# Editing a nanobody against MraZ

The target is the transcriptional regulator MraZ from Zetaproteobacteria.

Target sequence: MFQGEFSNNMDEKGRVSIPAAFRDVLKSCHAEGDIIITRTPHYRCLVAYPIREWKRLQKRISTTQPSKELRAYKHIVFSSAQEFLPDRQGRVLLSPALRDYASLVRNAQFVGDGETFQIWDKEAWSKQLEASLELAQDFELGL

Starting nanobody, numbered sequentially along the chain: QVQLQESGGGLVQPGGSLRLSCAASGTIFSESQMGWYRQAPGKERELVASITADDYTEYAESVEGRFTISRDNVKNTLYLQMNSLKPEDTAMYYCRDYAAMSWGQGTQVTVSS

All structures and outcomes here are computed predictions, with no experimental confirmation.

## Q33F/A99R

Problem: Is binding tighter or looser after Q33F/A99R?

Solution: Much looser, by prediction. In the starting binder, Q33 in CDR1 rests against target L85 and hydrogen-bonds to its backbone, while A99 in CDR3 touches target Q82. Phenylalanine cannot make that side-chain hydrogen bond, and arginine adds bulk and charge. Either could hurt, but the variant cannot be placed reliably on the target. The start remains the parent sequence.

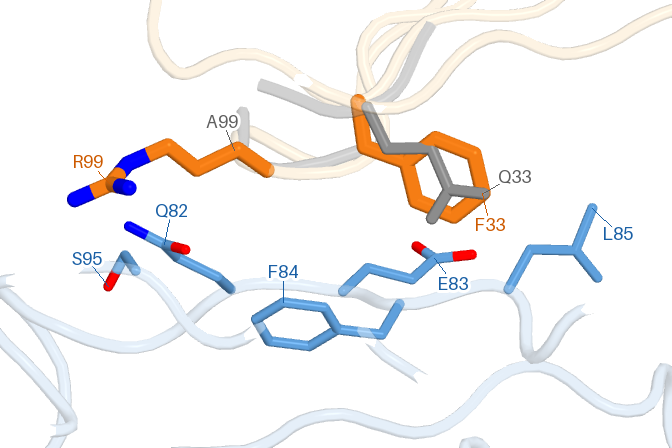
Q33F/A99R overlaid on the parent pose, with old side chains gray, new ones orange and target residues, including Q82 and L85, blue. Each close-up shows one of several predicted models, with close polar atoms joined by dashes; the discussion ignores those that don't recur across predictions.

## Y98I

Problem: Is Y98I cause for worry?

Solution: Yes, binding is predicted to worsen sharply. Binder Y98 lies against target strand residue E83 and nearby L85, and shares a backbone hydrogen bond with E83. With isoleucine, no dependable complex emerges, suggesting that this parent sequence relies on the broad ring to seat CDR3. The edit is dropped.

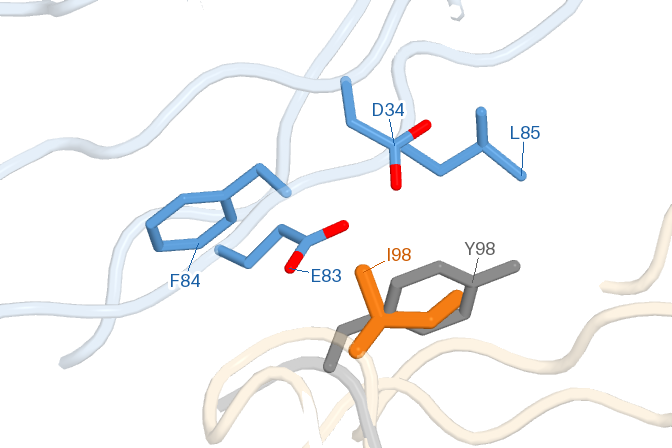
Y98I overlaid on the parent pose, near target E83, F84 and L85.

## T52M/Y59D

Problem: Would T52M/Y59D tighten or loosen the grip on the target?

Solution: Tighten it greatly, the prediction says. In CDR2, T52 only grazes target R15 and L93, whereas the longer, flexible methionine settles against target D87 and L93. Binder position 59 hydrogen-bonds to target R88 through its backbone both before and after, though aspartate may also suit that positive neighbour. Neither edit can be credited alone, and both enter the parent sequence.

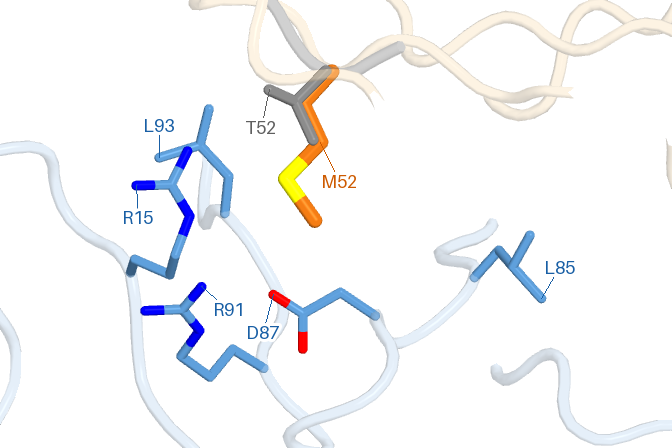
T52M among target R15, D87 and L93.

## I28T/M52Y

Problem: Does I28T/M52Y reduce the binder's affinity?

Solution: Yes, predicted affinity falls steeply. Binder position 28 has no stable target contact in either form. Tyrosine at 52 still touches target D87 and gains a hydrogen bond to the backbone of L85, but gives up L93. Binder Q33 also loses its packing against target L85, so the rigid ring may be disturbing the surrounding fit. The parent sequence stands.

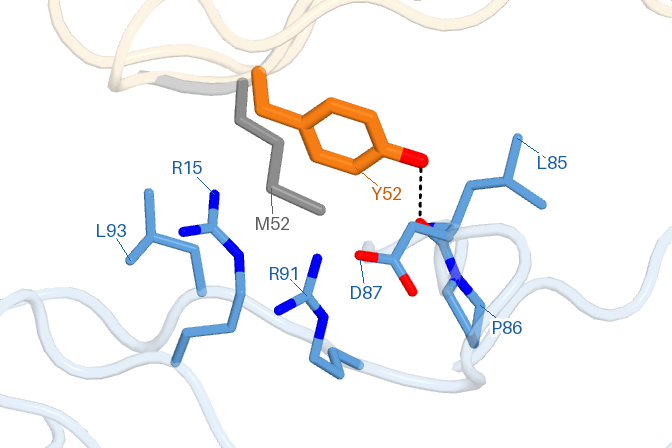
M52Y beside target L85, D87 and L93.

## S50L/D54Y

Problem: Stronger or weaker binding with S50L/D54Y?

Solution: Far weaker in the prediction. Binder S50 just brushes target L85, while binder D54 sits against target K13 and L93 and forms a salt bridge with R15. The variant has no trustworthy pose. Losing the salt bridge is a plausible cause, as is crowding by the larger side chains, and neither edit is kept.

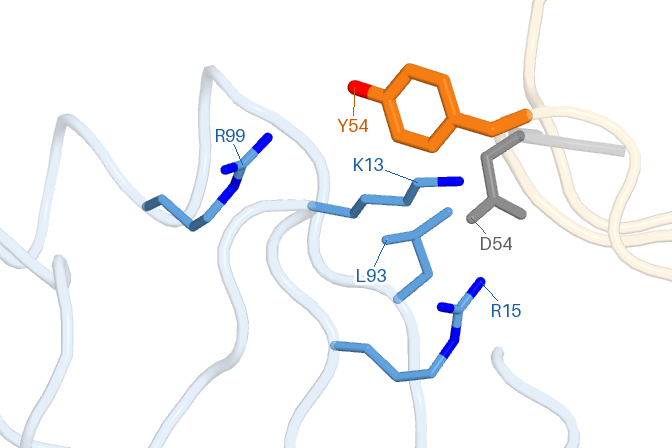
D54Y overlaid on the parent pose, near target K13, R15 and L93.

## D54N/Y98E

Problem: Should we worry about binding with D54N/Y98E?

Solution: Yes, it is expected to suffer badly. D54N removes the charge that pairs with target R15. Y98E swaps a ring lying against target E83 and L85 for an acid, which could repel the former and poorly match the greasy latter. The variant's placement is too uncertain to separate these effects, and it is set aside.

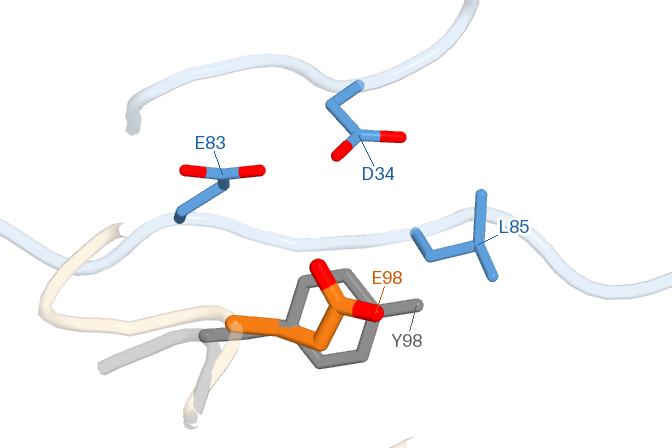
Y98E overlaid on the parent pose, near target D34, E83 and L85.

## E58R

Problem: Would E58R strengthen or weaken the binder's hold?

Solution: Weaken it severely, as modelled. Binder E58 touches target loop residues D87 and R88. It sits close to the like charge of D87, but forms a salt bridge with R88 and a hydrogen bond to its backbone. Arginine might suit D87 while repelling R88, which could explain why no convincing complex forms. E58 stays.

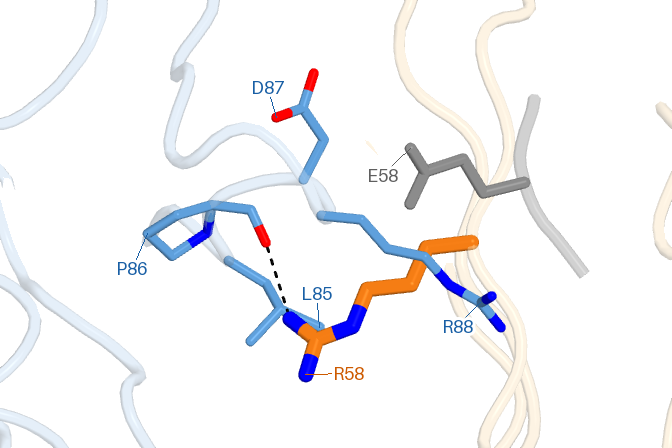
E58R beside target D87 and R88.

## E58F

Problem: Does E58F lower affinity for the target?

Solution: No, predicted affinity seems steady. Phenylalanine gives up the contacts with target R88 and instead lies along L85, P86 and D87. Meanwhile, binder Y56 gains contact with target R15 and a hydrogen bond to R91. New packing and relief from charge repulsion may offset the lost salt bridge, so an acid appears optional here. With no clear gain, the parent sequence keeps E58.

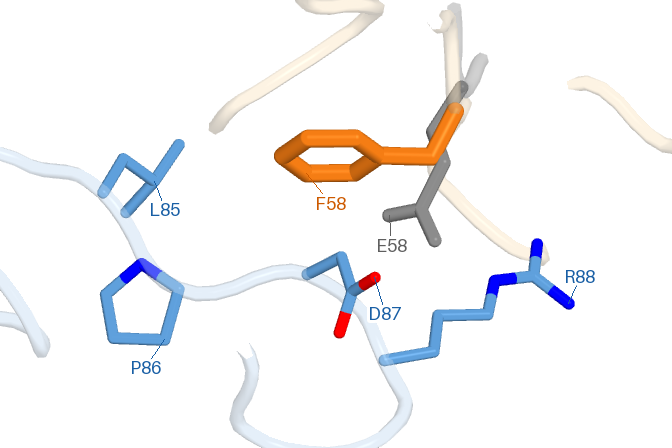
E58F beside target L85, P86, D87 and R88.

## S50G/R96D

Problem: Tighter or looser binding after S50G/R96D?

Solution: Predicted binding is much looser. Binder R96 forms a salt bridge with target E83, and aspartate would turn that attraction into repulsion. Glycine at 50 removes a side chain that skims target L85 and may make the binder's backbone more flexible. The charge reversal is the likelier culprit, but it is not tested alone and the variant's pose is unresolved. Both edits are discarded.

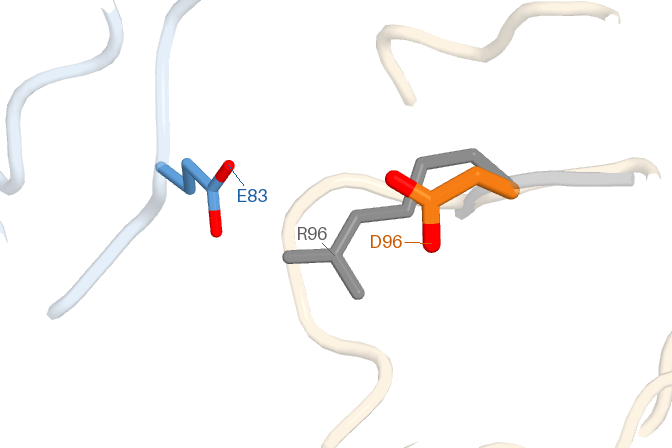
R96D overlaid on the parent pose, near target E83.

## E58P/D59E

Problem: Is there reason to worry about E58P/D59E?

Solution: Yes, a large loss of binding is predicted. Both binder positions engage target R88, with E58 supplying a salt bridge and D59 a backbone hydrogen bond. Proline removes the charge at 58 and constrains the backbone, possibly misaligning its neighbour. Without a reliable pose, the role of the longer acid at 59 is unclear. The parent sequence is unchanged.

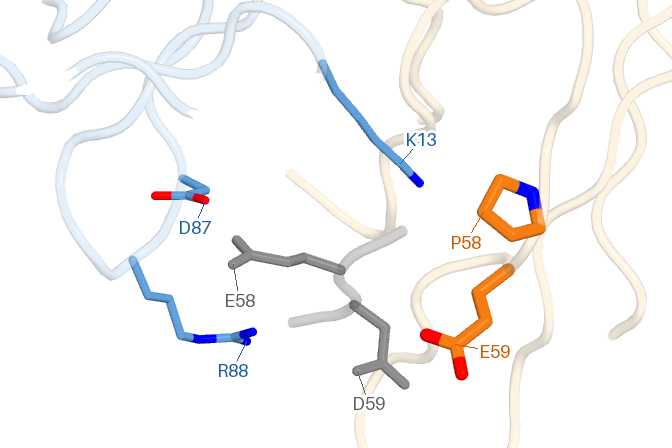
E58P/D59E overlaid on the parent pose, near target K13, D87 and R88.

## M52V/M101R

Problem: Would M52V/M101R tighten or loosen the grip?

Solution: Loosen it greatly, by prediction. Binder M52 contacts target D87 and L93, and binder M101 leans on target I36. Valine shortens the reach at 52, while arginine brings a charge to a hydrophobic contact, which may be costly. The variant finds no well-defined position and is not carried forward.

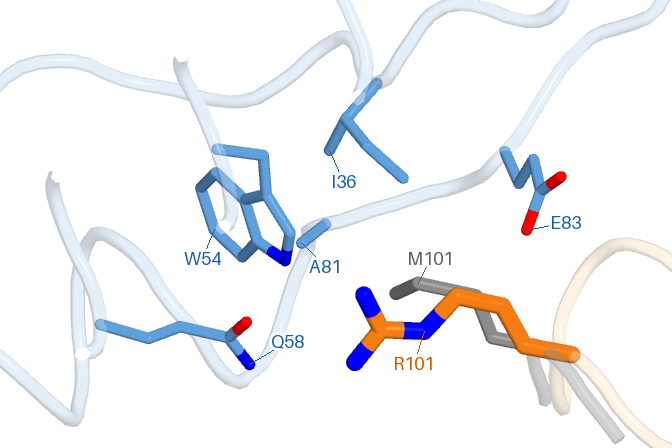
M101R near target I36, W54, A81 and E83.

## D54N

Problem: Does D54N on its own reduce affinity?

Solution: Yes, computed affinity drops sharply. Asparagine is about the size of aspartate and can still hydrogen-bond, but it cannot form the salt bridge with target R15. This small change is enough to leave the complex uncertain, which points to negative charge as the important property beside target K13 and R15. D54 stays.

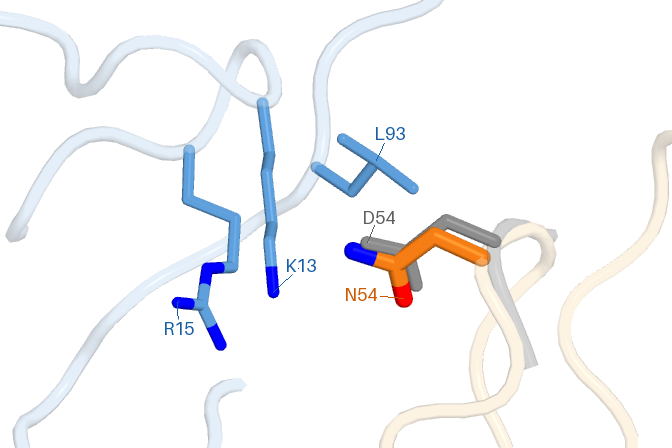
D54N beside target K13, R15 and L93.

## R96K

Problem: Is binding stronger or weaker after R96K?

Solution: Stronger, according to the prediction. Lysine keeps the salt bridge with target E83 and adds one with target D34. Its compact charged tip may fit between these acids better than arginine's broad, flat group. R96K joins the parent sequence.

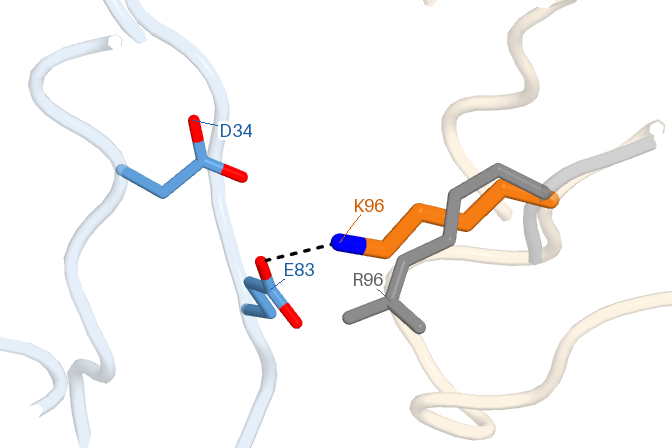
R96K with target D34 and E83.

## T57A/Y98I

Problem: Should T57A/Y98I worry us?

Solution: No, it is expected to improve binding. Binder position 57 makes no lasting target contact before or after. I98 keeps the packing against target E83 and L85 and adds F84, while the backbone hydrogen bond with E83 passes from binder position 98 to A99. Binder M101 trades target Q82 for E83, and binder K96 loses its bridge to target D34.

CDR3 seems to settle differently along the target strand. Y98I alone was strongly unfavorable in the starting binder, so its effect probably depends on T57A, the edits adopted since, or both. This variant becomes the parent sequence.

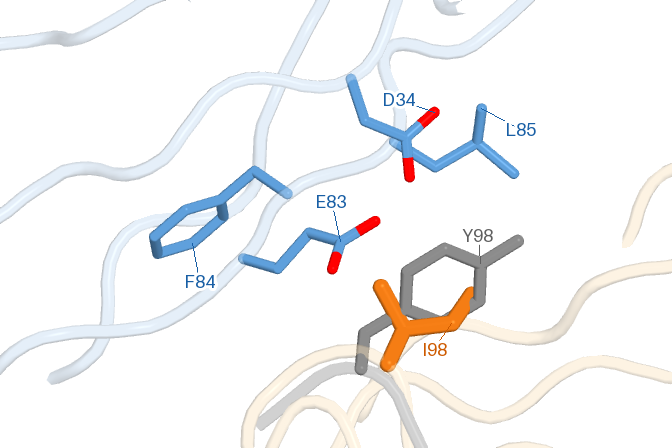
Y98I beside target E83, F84 and L85.

## E31I

Problem: Would E31I firm up or relax the binder's hold?

Solution: Relax it, as modelled. Neither glutamate nor isoleucine at this CDR1 position touches the target consistently, so the contacts do not explain the loss. The parent sequence keeps E31.

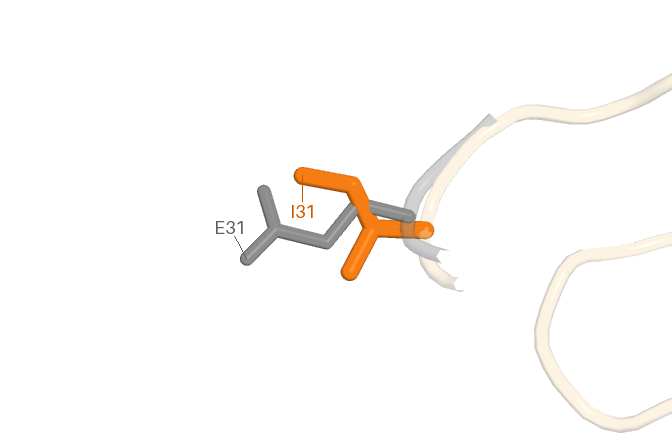
E31I, with no target residue close enough to draw.

## M52A

Problem: Does M52A cost the binder affinity?

Solution: No, computed affinity stays about the same. Methionine's packing against target D87 and L93 gives way to glancing contact with R15 and L93. That packing seems dispensable in this background, a caution against crediting M52 alone for the earlier T52M/Y59D gain. The parent sequence retains M52.

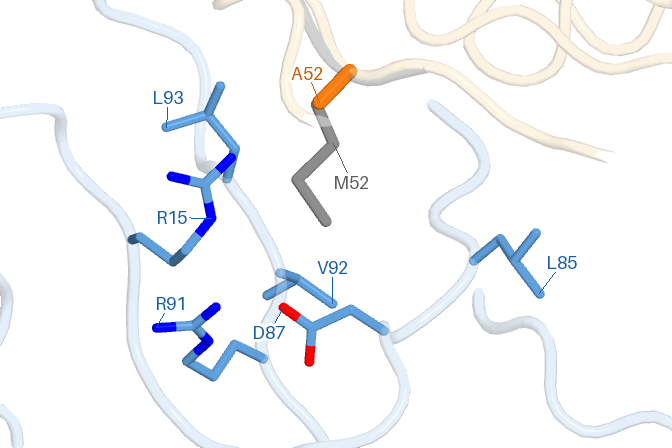
M52A near target R15, D87 and L93.

## Y56R/M101I

Problem: Tighter or looser binding with Y56R/M101I?

Solution: Far looser, the prediction says. Binder Y56 rests on target D87, and binder M101 fits against target I36, A81 and E83. Arginine could pair with D87 but might be repelled by nearby target arginines, and branched isoleucine may lack methionine's reach. No credible pose is available to distinguish these possibilities, and neither edit is adopted.

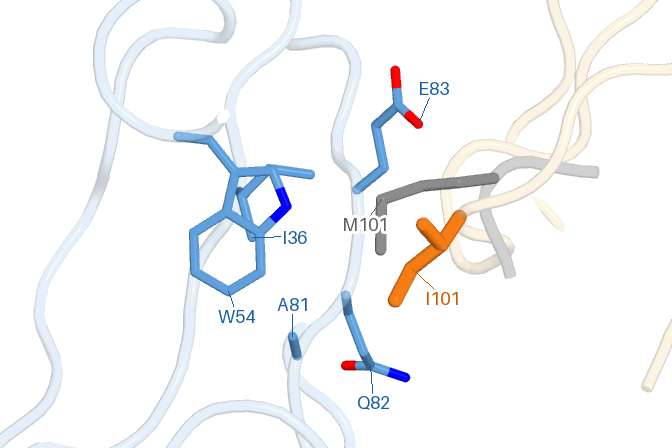
M101I near target I36, A81 and E83.

## The resulting design: T52M/T57A/Y59D/R96K/Y98I

The best design overall is the parent sequence established by T57A/Y98I. It has a confidently modelled interface and is predicted to bind far better than the start.

Final sequence: QVQLQESGGGLVQPGGSLRLSCAASGTIFSESQMGWYRQAPGKERELVASIMADDYAEDAESVEGRFTISRDNVKNTLYLQMNSLKPEDTAMYYCKDIAAMSWGQGTQVTVSS

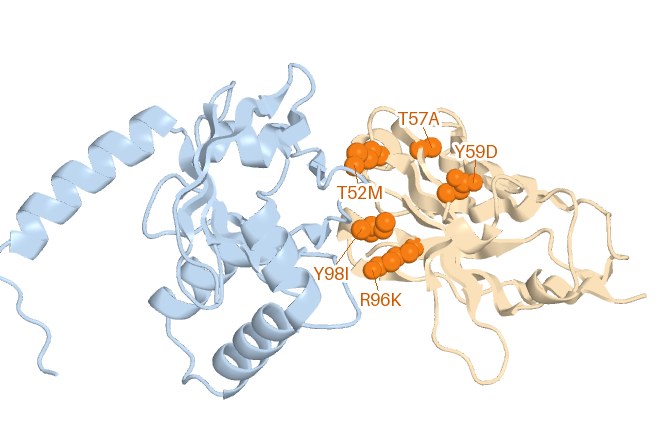
The whole final complex, with the target pale blue, the binder pale orange and side chains that differ from the start as orange spheres.

## What MraZ wants from a binder

The predictions favor matched charges. The clearest case is an acid at binder position 54, facing target K13 and R15. They also favor a positive residue at binder position 96 opposite target E83, with lysine ahead of arginine.

Packing and backbone hydrogen bonds appear to carry much of the rest. Binder Q33, L47 and I98 gather around target L85, and binder M101 reaches target I36 and A81. The backbones of binder A99 and D59 bond to target E83 and R88, respectively. Position 98 seems to need hydrophobic surface, with the choice of tyrosine or isoleucine depending on the surrounding sequence. Near target D87, where binder Y56 rests, there is some freedom: methionine or alanine serves at 52, and glutamate or phenylalanine at 58.

The predictions argue against neutralizing binder D54, or placing arginine at 58 or isoleucine at 31. More tentatively, because these edits come only in pairs, they disfavor acids at 96 or 98, tyrosine at 52, proline at 58, and arginine or isoleucine at 101.